# Nanobody substitutions against a Deinococcus EF-Tu domain protein

The binder covers a surface made of a β-strand, a short helix with its adjoining loops, and the C-terminal stretch of the target chain. The target is a translation elongation factor EFTu/EF1A C-terminal domain-containing protein from Deinococcus, possibly a single domain of it.

Target sequence: MQENRGKEQPDVAAEISYLSPDRGRKSGIQSGAWSHLHYQNETWHVWQHFKDTAWVWPGETHTVYLSFQYPLLQVGRLDVGTTFVLVEGARVVAYGKVTQLLHLAENTEQQRTSPFQEVQE

Starting nanobody: QVQLVESGGGLVQPGGSLRLSCAASGFTSKIEVMGWYRQAPGKQRELVARFINEKITLYADSVKGRFTISGDNAKNTVYLQMNSLKPEDTAVYYCNAITLKRGGVPTPLQYWGQGTQVTVSS

Here is the predicted structure of the unmutated complex.
């Protein structure tokens, strides 16, 4: 089971600008959404959580808490200032930039991660 | 065929040292993470140390300052230097590796070695 770390133990904070409806989504995004984050030629699963609102809307810019499905795979790749996009299929729906490394290292050390697929020998 | 082979376990007195090795062979994709776990009788397997992306080290709180993980890329090997050993460090120590199965979103795959026994006893 994936561990949803919510607003209490996010991996990072980012400033995210959601594209206007003519280019991005036509509807809002609820806090806790499961999303695709693309950076450095790889796409990753993340949860988005919003500090002070239940919804964000196309065209807005917000501070967003992000929790990766596999935080250990981001250690050493993701840093303050790293830019990324949020995608839905082939469509870019938001641009973002990491502003703080909150609990990424701690969550990795404490194994707060989705289970790995085991390869049996 | 993929193998992780641990060595260096044994019997040591409290306060002593051991150095574990894990040699990886047969991998056709990059090993993203190598690490050491341990399991004592009647307990759950627990993380000891990780060597992430060939440069970043992480340790369990119970071993910080006493254990050091390091790697030798030329030999495809990681080591665990275990100093100031205590009876509670007694366990089977397992090497662990994580690779990525490529796709739209990469899938991490986890591999285990067979384990090496470490016994710390007076």
């Amino acid at each position: 089971m994936q561990e949803n770390r919510g607003k209490e133990q996010p991996d990072v904070a980012a400033e995210i600008s959601y594209l206007s409806p003519d280019r991005g989504r036509k509807s809002g995004i609820q806090s806790g959404a499961w999303s695709h984050l693309h950076y450095q030629n790889e796409t990753w699963h993340v949860w988005q959580h919003f500090k002070d609102t239940a919804w964000v809307w196309p065209g807005e810019t917000h501070t967003v808490y992000l929790s990766f499905q596999y935080p250990l795979l981001q250690v050493g790749r993701l840093d303050v200032g790293t830019t990324f996009v949020l995608v839905e299929g082939a469509r870019v729906v938001a641009y973002g930039k990491v502003t703080q490394l909150l609990h990424l290292a701690e969550n990795t050390e404490q194994q707060r991660t989705s289970p790995f697929q085991e390869v049996q020998e | 065929q993929v193998q992780l082979v641990e060595s260096g376990g044994g019997l040591v007195q409290p306060g002593g040292s051991l150095r574990l090795s894990c040699a990886a062979s047969g991998f056709t994709s990059k090993i993203e993470v190598m690490g050491w776990y341990r399991q004592a009788p009647g307990k759950q397997r627990e993380l000891v140390a990780r060597f992430i992306n060939e440069k970043i080290t992480l340790y369990a709180d119970s071993v910080k300052g006493r254990f050091t993980i390091s790697g030798d890329n030329a030999k495809n090997t990681v080591y665990l230097q275990m100093n100031s050993l205590k009876p509670e460090d007694t366990a089977v120590y397992y090497c662990n590796a994580i690779t990525l199965k490529r796709g739209g979103v990469p899938t991490p795959l986890q591999y285990w070695g067979q384990g090496t026994q470490v016994t710390v006893s007076s």

Numbering runs sequentially along each chain, without an antibody scheme. Each design is compared with the template, the best sequence so far. Every structure, and every gain, loss or tie, is computed rather than measured.

## 1. Gln110Glu

Problem: What happens when this CDR3 amide becomes an acid?

Solution: Gln110Glu is expected to hurt. Backbone pairing with target Gln117 and Val119 survives, and a hydrogen bond to target Ser114 forms. However, packing against target Phe116 and Glu118 disappears, along with the hydrogen bond to Glu118, which probably repels the new acid.

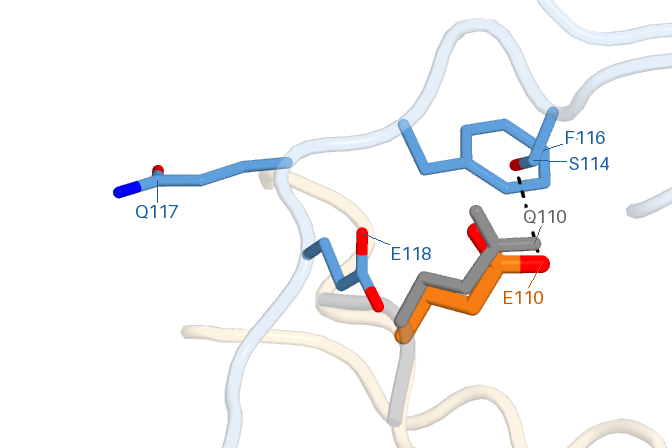
Gln110Glu is shown near target Ser114, Phe116 and Glu118, with the old side chain gray, the new one orange and target residues blue. These views use one predicted model apiece and draw its polar contacts as dashes; the text follows the consensus of the predictions, so the two can differ.

## 2. Glu32Arg

Problem: How does a charge reversal in CDR1 fare?

Solution: Glu32Arg outperforms the start in silico and becomes the template. Glutamate only grazes target Leu73. Arginine hydrogen-bonds to that residue's backbone and takes over a salt bridge to target Glu42 from binder Arg102. Binder Arg50 and Asn53 also gain bonds to the target backbone. These gains apparently outweigh lying against the like-charged target Arg77.

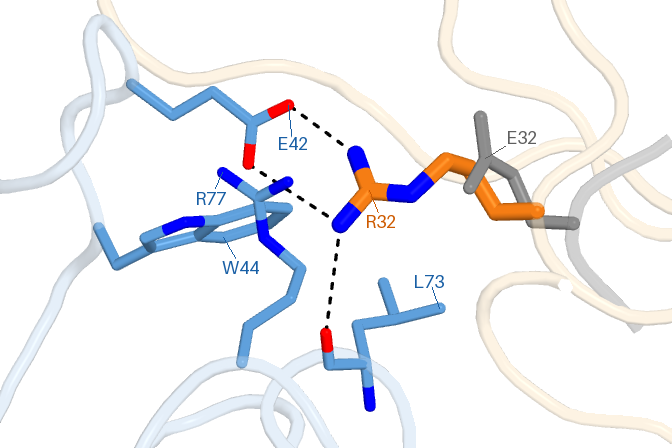
Glu32Arg appears with target Glu42, Leu73 and Arg77.

## 3. Gly104Tyr

Problem: What does a ring do in place of this CDR3 glycine?

Solution: Computed binding goes up, and Gly104Tyr joins the template. Glycine hardly reaches target Thr43, whereas tyrosine rests against target His36, Thr43 and Gly89 and hydrogen-bonds to the Gly89 backbone. It seems to cover previously unused surface.

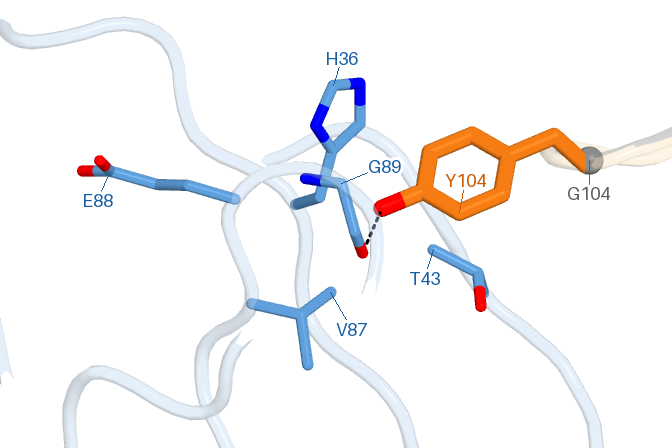
Gly104Tyr is drawn beside target His36, Thr43 and Gly89.

## 4. Val105Ser

Problem: How does a small polar residue fare next along CDR3?

Solution: Val105Ser underperforms in silico. Valine lies across target Thr43, Trp44 and His45, while serine offers just a hydrogen bond to the Thr43 backbone. That probably cannot repay the lost nonpolar packing.

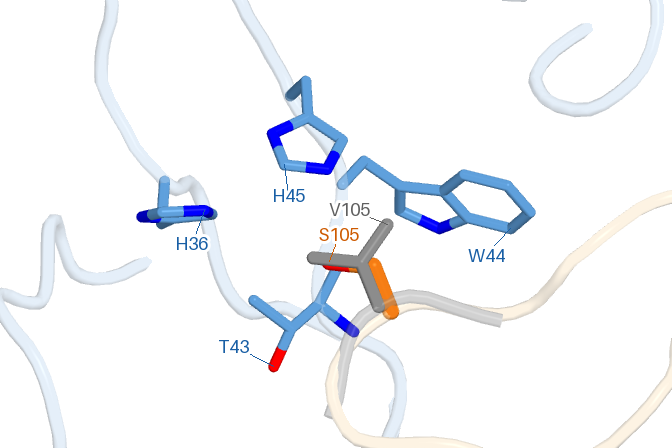
Val105Ser faces target Thr43, Trp44 and His45.

## 5. Tyr111Phe

Problem: What follows from removing this CDR3 hydroxyl?

Solution: Tyr111Phe leaves computed binding about level, so the template stays. Both rings contact target Val119, suggesting that the hydroxyl adds little.

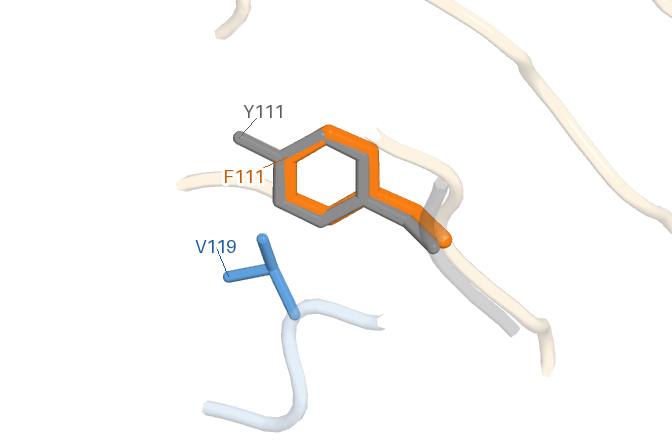
Tyr111Phe is shown with target Val119.

## 6. Arg50Glu

Problem: How does a charge reversal in CDR2 fare?

Solution: Arg50Glu is roughly neutral in silico and is not kept. Arginine touches target Leu72 and bonds to the backbone of target Thr108 and Gln111. Glutamate instead forms a salt bridge with target Arg112, which may offset those losses and the hydrogen bonds that binder Gln110 gives up.

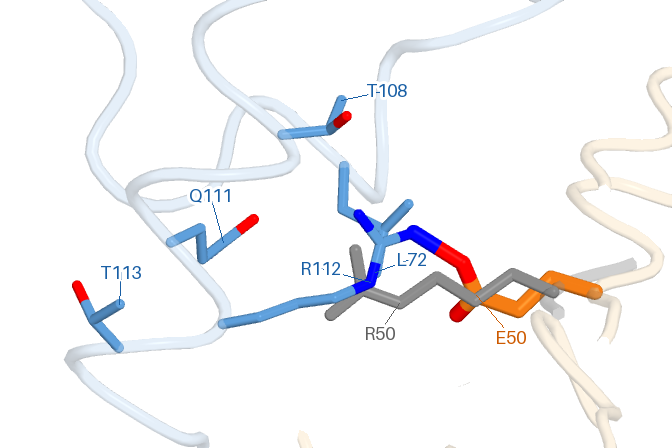
Arg50Glu sits among target Leu72, Thr108, Gln111 and Arg112.

## 7. Lys55Glu

Problem: What if this CDR2 lysine turns acidic?

Solution: Lys55Glu makes little computed difference, and lysine stays. It only brushes target Gly76, and glutamate finds no lasting partner, so there is probably little to lose.

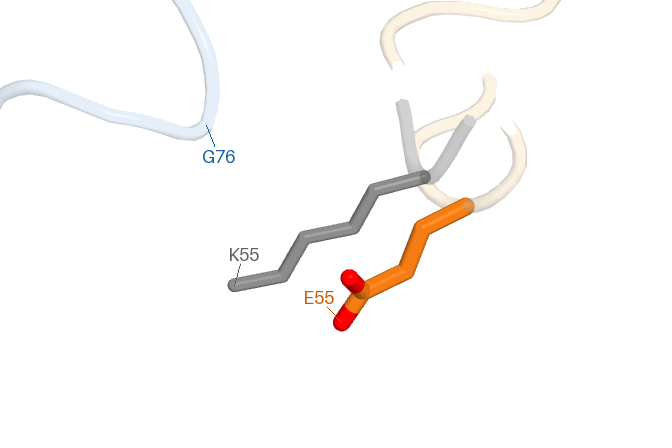
Lys55Glu appears near target Gly76.

## 8. Pro106Leu

Problem: How does leucine compare with this CDR3 proline?

Solution: With Pro106Leu, computed binding goes down. Leucine keeps contact with target Trp44, reaches target Glu42 and pairs its backbone with target Thr43. Meanwhile, binder Tyr104 loses target Thr43, and binder Ile52 loses target Val75. Proline's rigidity may hold the loop in a shape worth more than the added contacts.

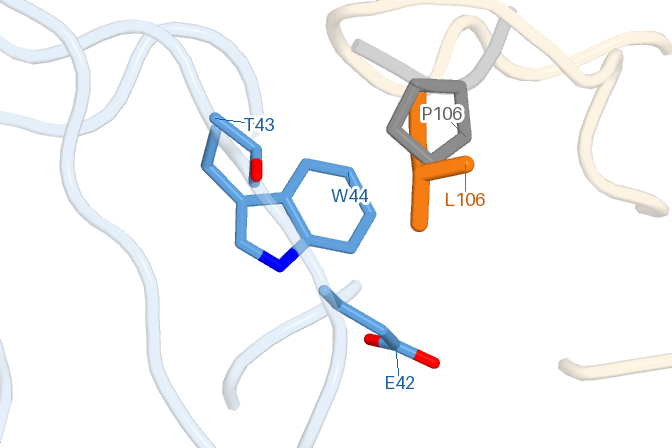
Pro106Leu is drawn with target Glu42, Thr43 and Trp44.

## 9. Arg32Trp

Problem: What does a large aromatic do at this CDR1 position?

Solution: Arg32Trp is expected to hurt. Tryptophan lies against target Trp44 and Arg77 but forfeits the salt bridge to target Glu42 and the bond to the target Leu73 backbone. Packing appears a poor substitute for these polar links.

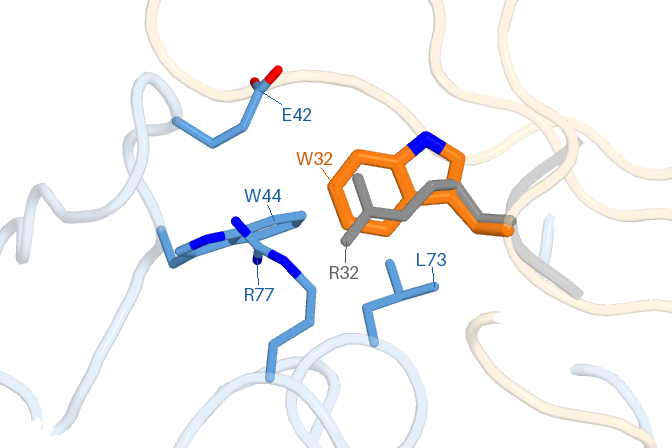
Arg32Trp is shown among target Glu42, Trp44, Leu73 and Arg77.

## 10. Arg32Lys

Problem: How does a different positive side chain fare there?

Solution: Arg32Lys underperforms the template in silico. Lysine keeps the salt bridge to target Glu42 and remains near the positive target Arg77, but no longer packs against it or bonds to the target Leu73 backbone. Arginine's flat guanidinium group seems to supply more than charge.

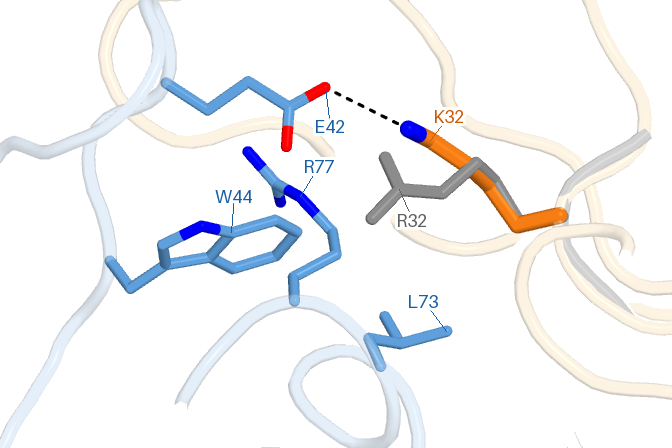
Arg32Lys appears beside target Glu42, Leu73 and Arg77.

## 11. Tyr104His

Problem: What happens with a smaller ring at this CDR3 site?

Solution: Computed binding goes down with Tyr104His. Histidine only skims target His36, Thr43 and Gly89 and loses the hydrogen bond to the Gly89 backbone. Like glycine, it probably lacks the reach.

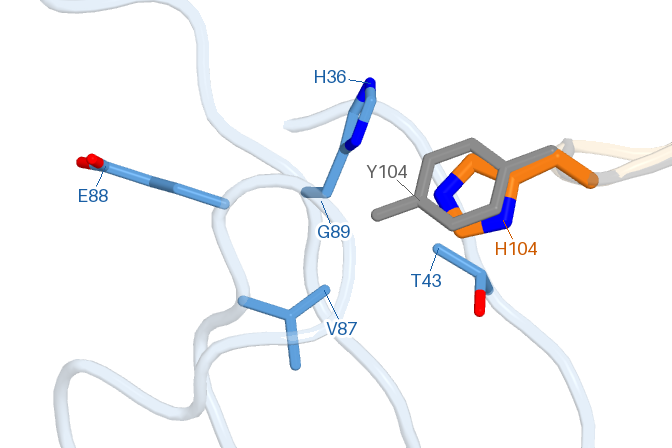
Tyr104His faces target His36, Thr43 and Gly89.

## 12. Tyr111Lys

Problem: What if a flexible, charged chain replaces this CDR3 ring?

Solution: Tyr111Lys is expected to help and enters the template. Tyrosine leans on target Val119, while lysine scarcely meets it or target Glu118, so local contacts do not explain the gain. The benefit may be indirect: binder Val2 now meets target Val119, binder Asn96 hydrogen-bonds to target Ser114, and binder Arg50 bonds to the target Thr113 backbone.

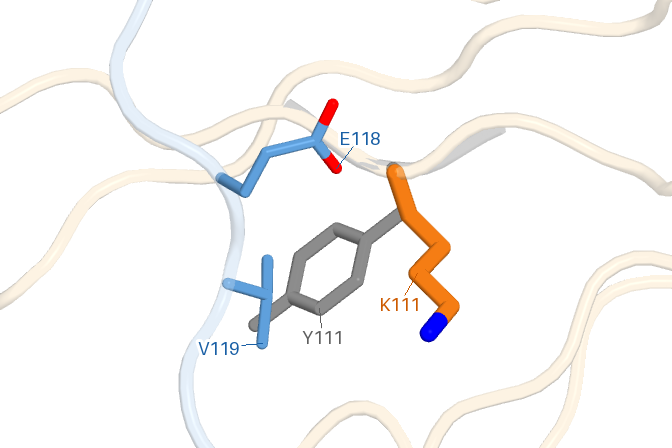
Tyr111Lys is drawn near target Glu118 and Val119.

## 13. Ile56Leu

Problem: What does moving this CDR2 side chain's branch do?

Solution: Ile56Leu roughly ties in silico and is set aside. Leucine retains target Val75 but loses target Gly76, while binder Ile52 picks up contact with Val75. Either hydrophobic shape seems adequate.

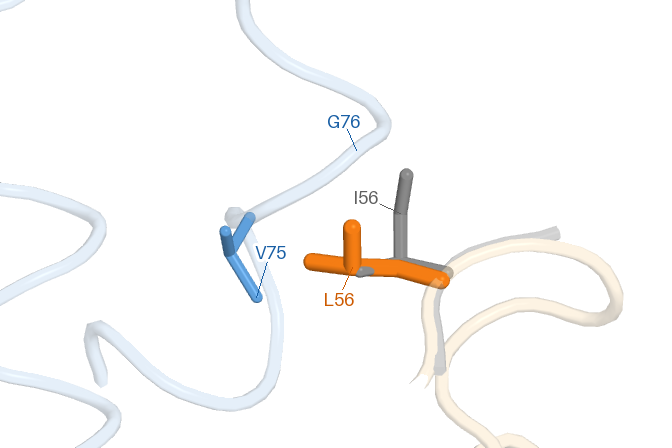
Ile56Leu sits beside target Val75 and Gly76.

## 14. Arg50Met

Problem: How does an uncharged chain compare with this CDR2 arginine?

Solution: Computed binding holds about steady with Arg50Met, so arginine remains. Methionine contacts target Leu72 and Arg112 but lacks arginine's bonds to the target Gln111 and Thr113 backbone. Binder Tyr37 may compensate by engaging target Arg112 and Thr113.

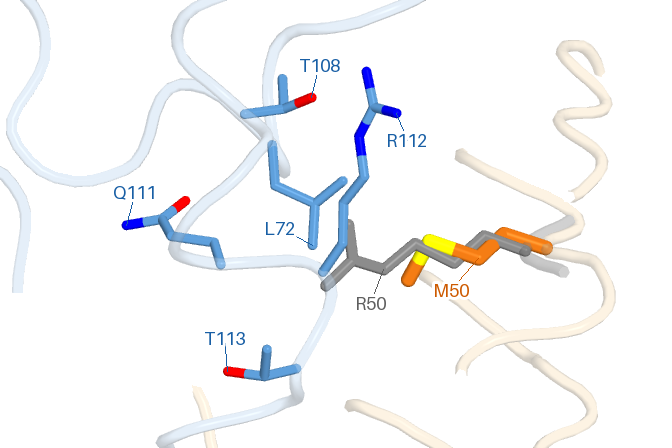
Arg50Met appears with target Leu72, Gln111, Arg112 and Thr113.

## 15. Lys55Arg

Problem: What does a longer positive side chain do here in CDR2?

Solution: Lys55Arg is expected to change little and is not adopted. Lysine rests against target Gly76 in this template, whereas arginine bonds to its backbone and forms a salt bridge with target Asp79. Competition from water may make such links worth little.

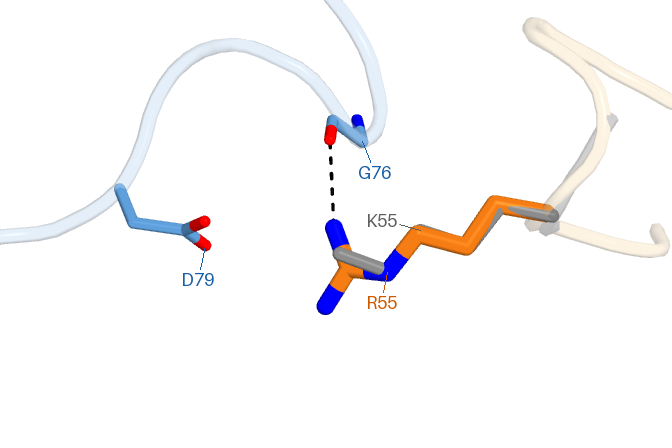
Lys55Arg is shown with target Gly76 and Asp79.

## 16. Pro108Val

Problem: How does valine compare with this CDR3 proline?

Solution: Pro108Val performs about equally in silico, leaving the template unchanged. Both residues nestle against target Tyr70, Leu73 and Phe116, suggesting that compact nonpolar bulk is what counts.

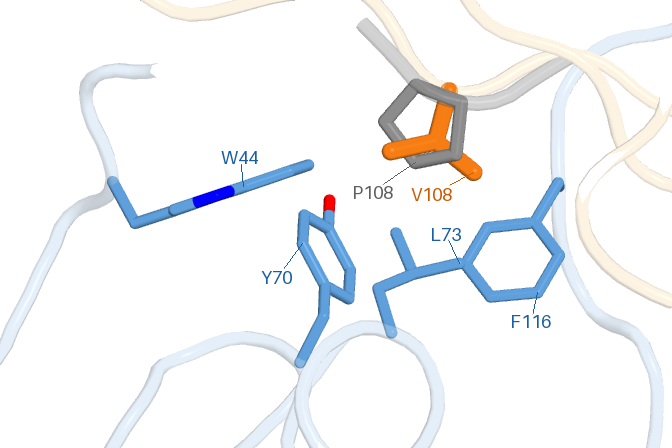
Pro108Val lies among target Tyr70, Leu73 and Phe116.

## What this target wants

The best design is Glu32Arg + Gly104Tyr + Tyr111Lys. It far outperforms the start in silico, and its interface is predicted with confidence.

Final sequence: QVQLVESGGGLVQPGGSLRLSCAASGFTSKIRVMGWYRQAPGKQRELVARFINEKITLYADSVKGRFTISGDNAKNTVYLQMNSLKPEDTAVYYCNAITLKRGYVPTPLQKWGQGTQVTVSS

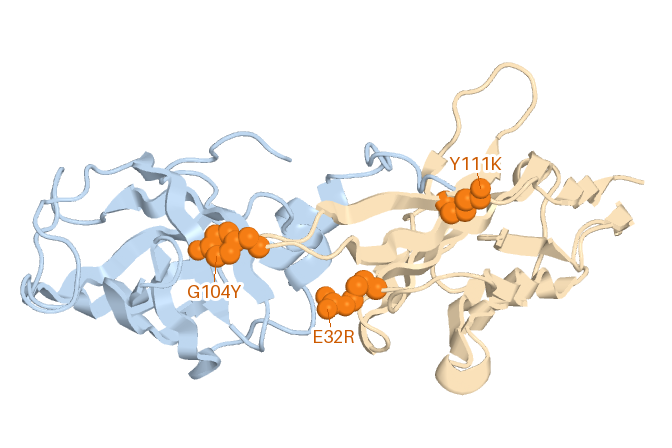
The final complex shows the target in pale blue and the binder in pale orange, with substituted side chains as orange spheres.

The predictions favor an interface carried largely by CDR3. Along the target's strand, they prefer the binder's long, hydrogen-bonding Tyr104, nonpolar Val105 and rigid Pro106. Binder position 108 takes a compact hydrophobic residue, and neutral Gln110 pairs with the target's C-terminal stretch. In CDR1, they favor arginine at 32, facing target Glu42. Lysine is preferred at binder position 111, perhaps because it lets other residues settle against the target.

Binder positions 50, 55 and 56 tolerate the substitutions tried, and even new salt bridges from 50 or 55 bring no clear predicted gain. The predictions argue against an acid at binder position 110, serine at 105, leucine at 106, glycine or histidine at 104, and glutamate, lysine or tryptophan at 32.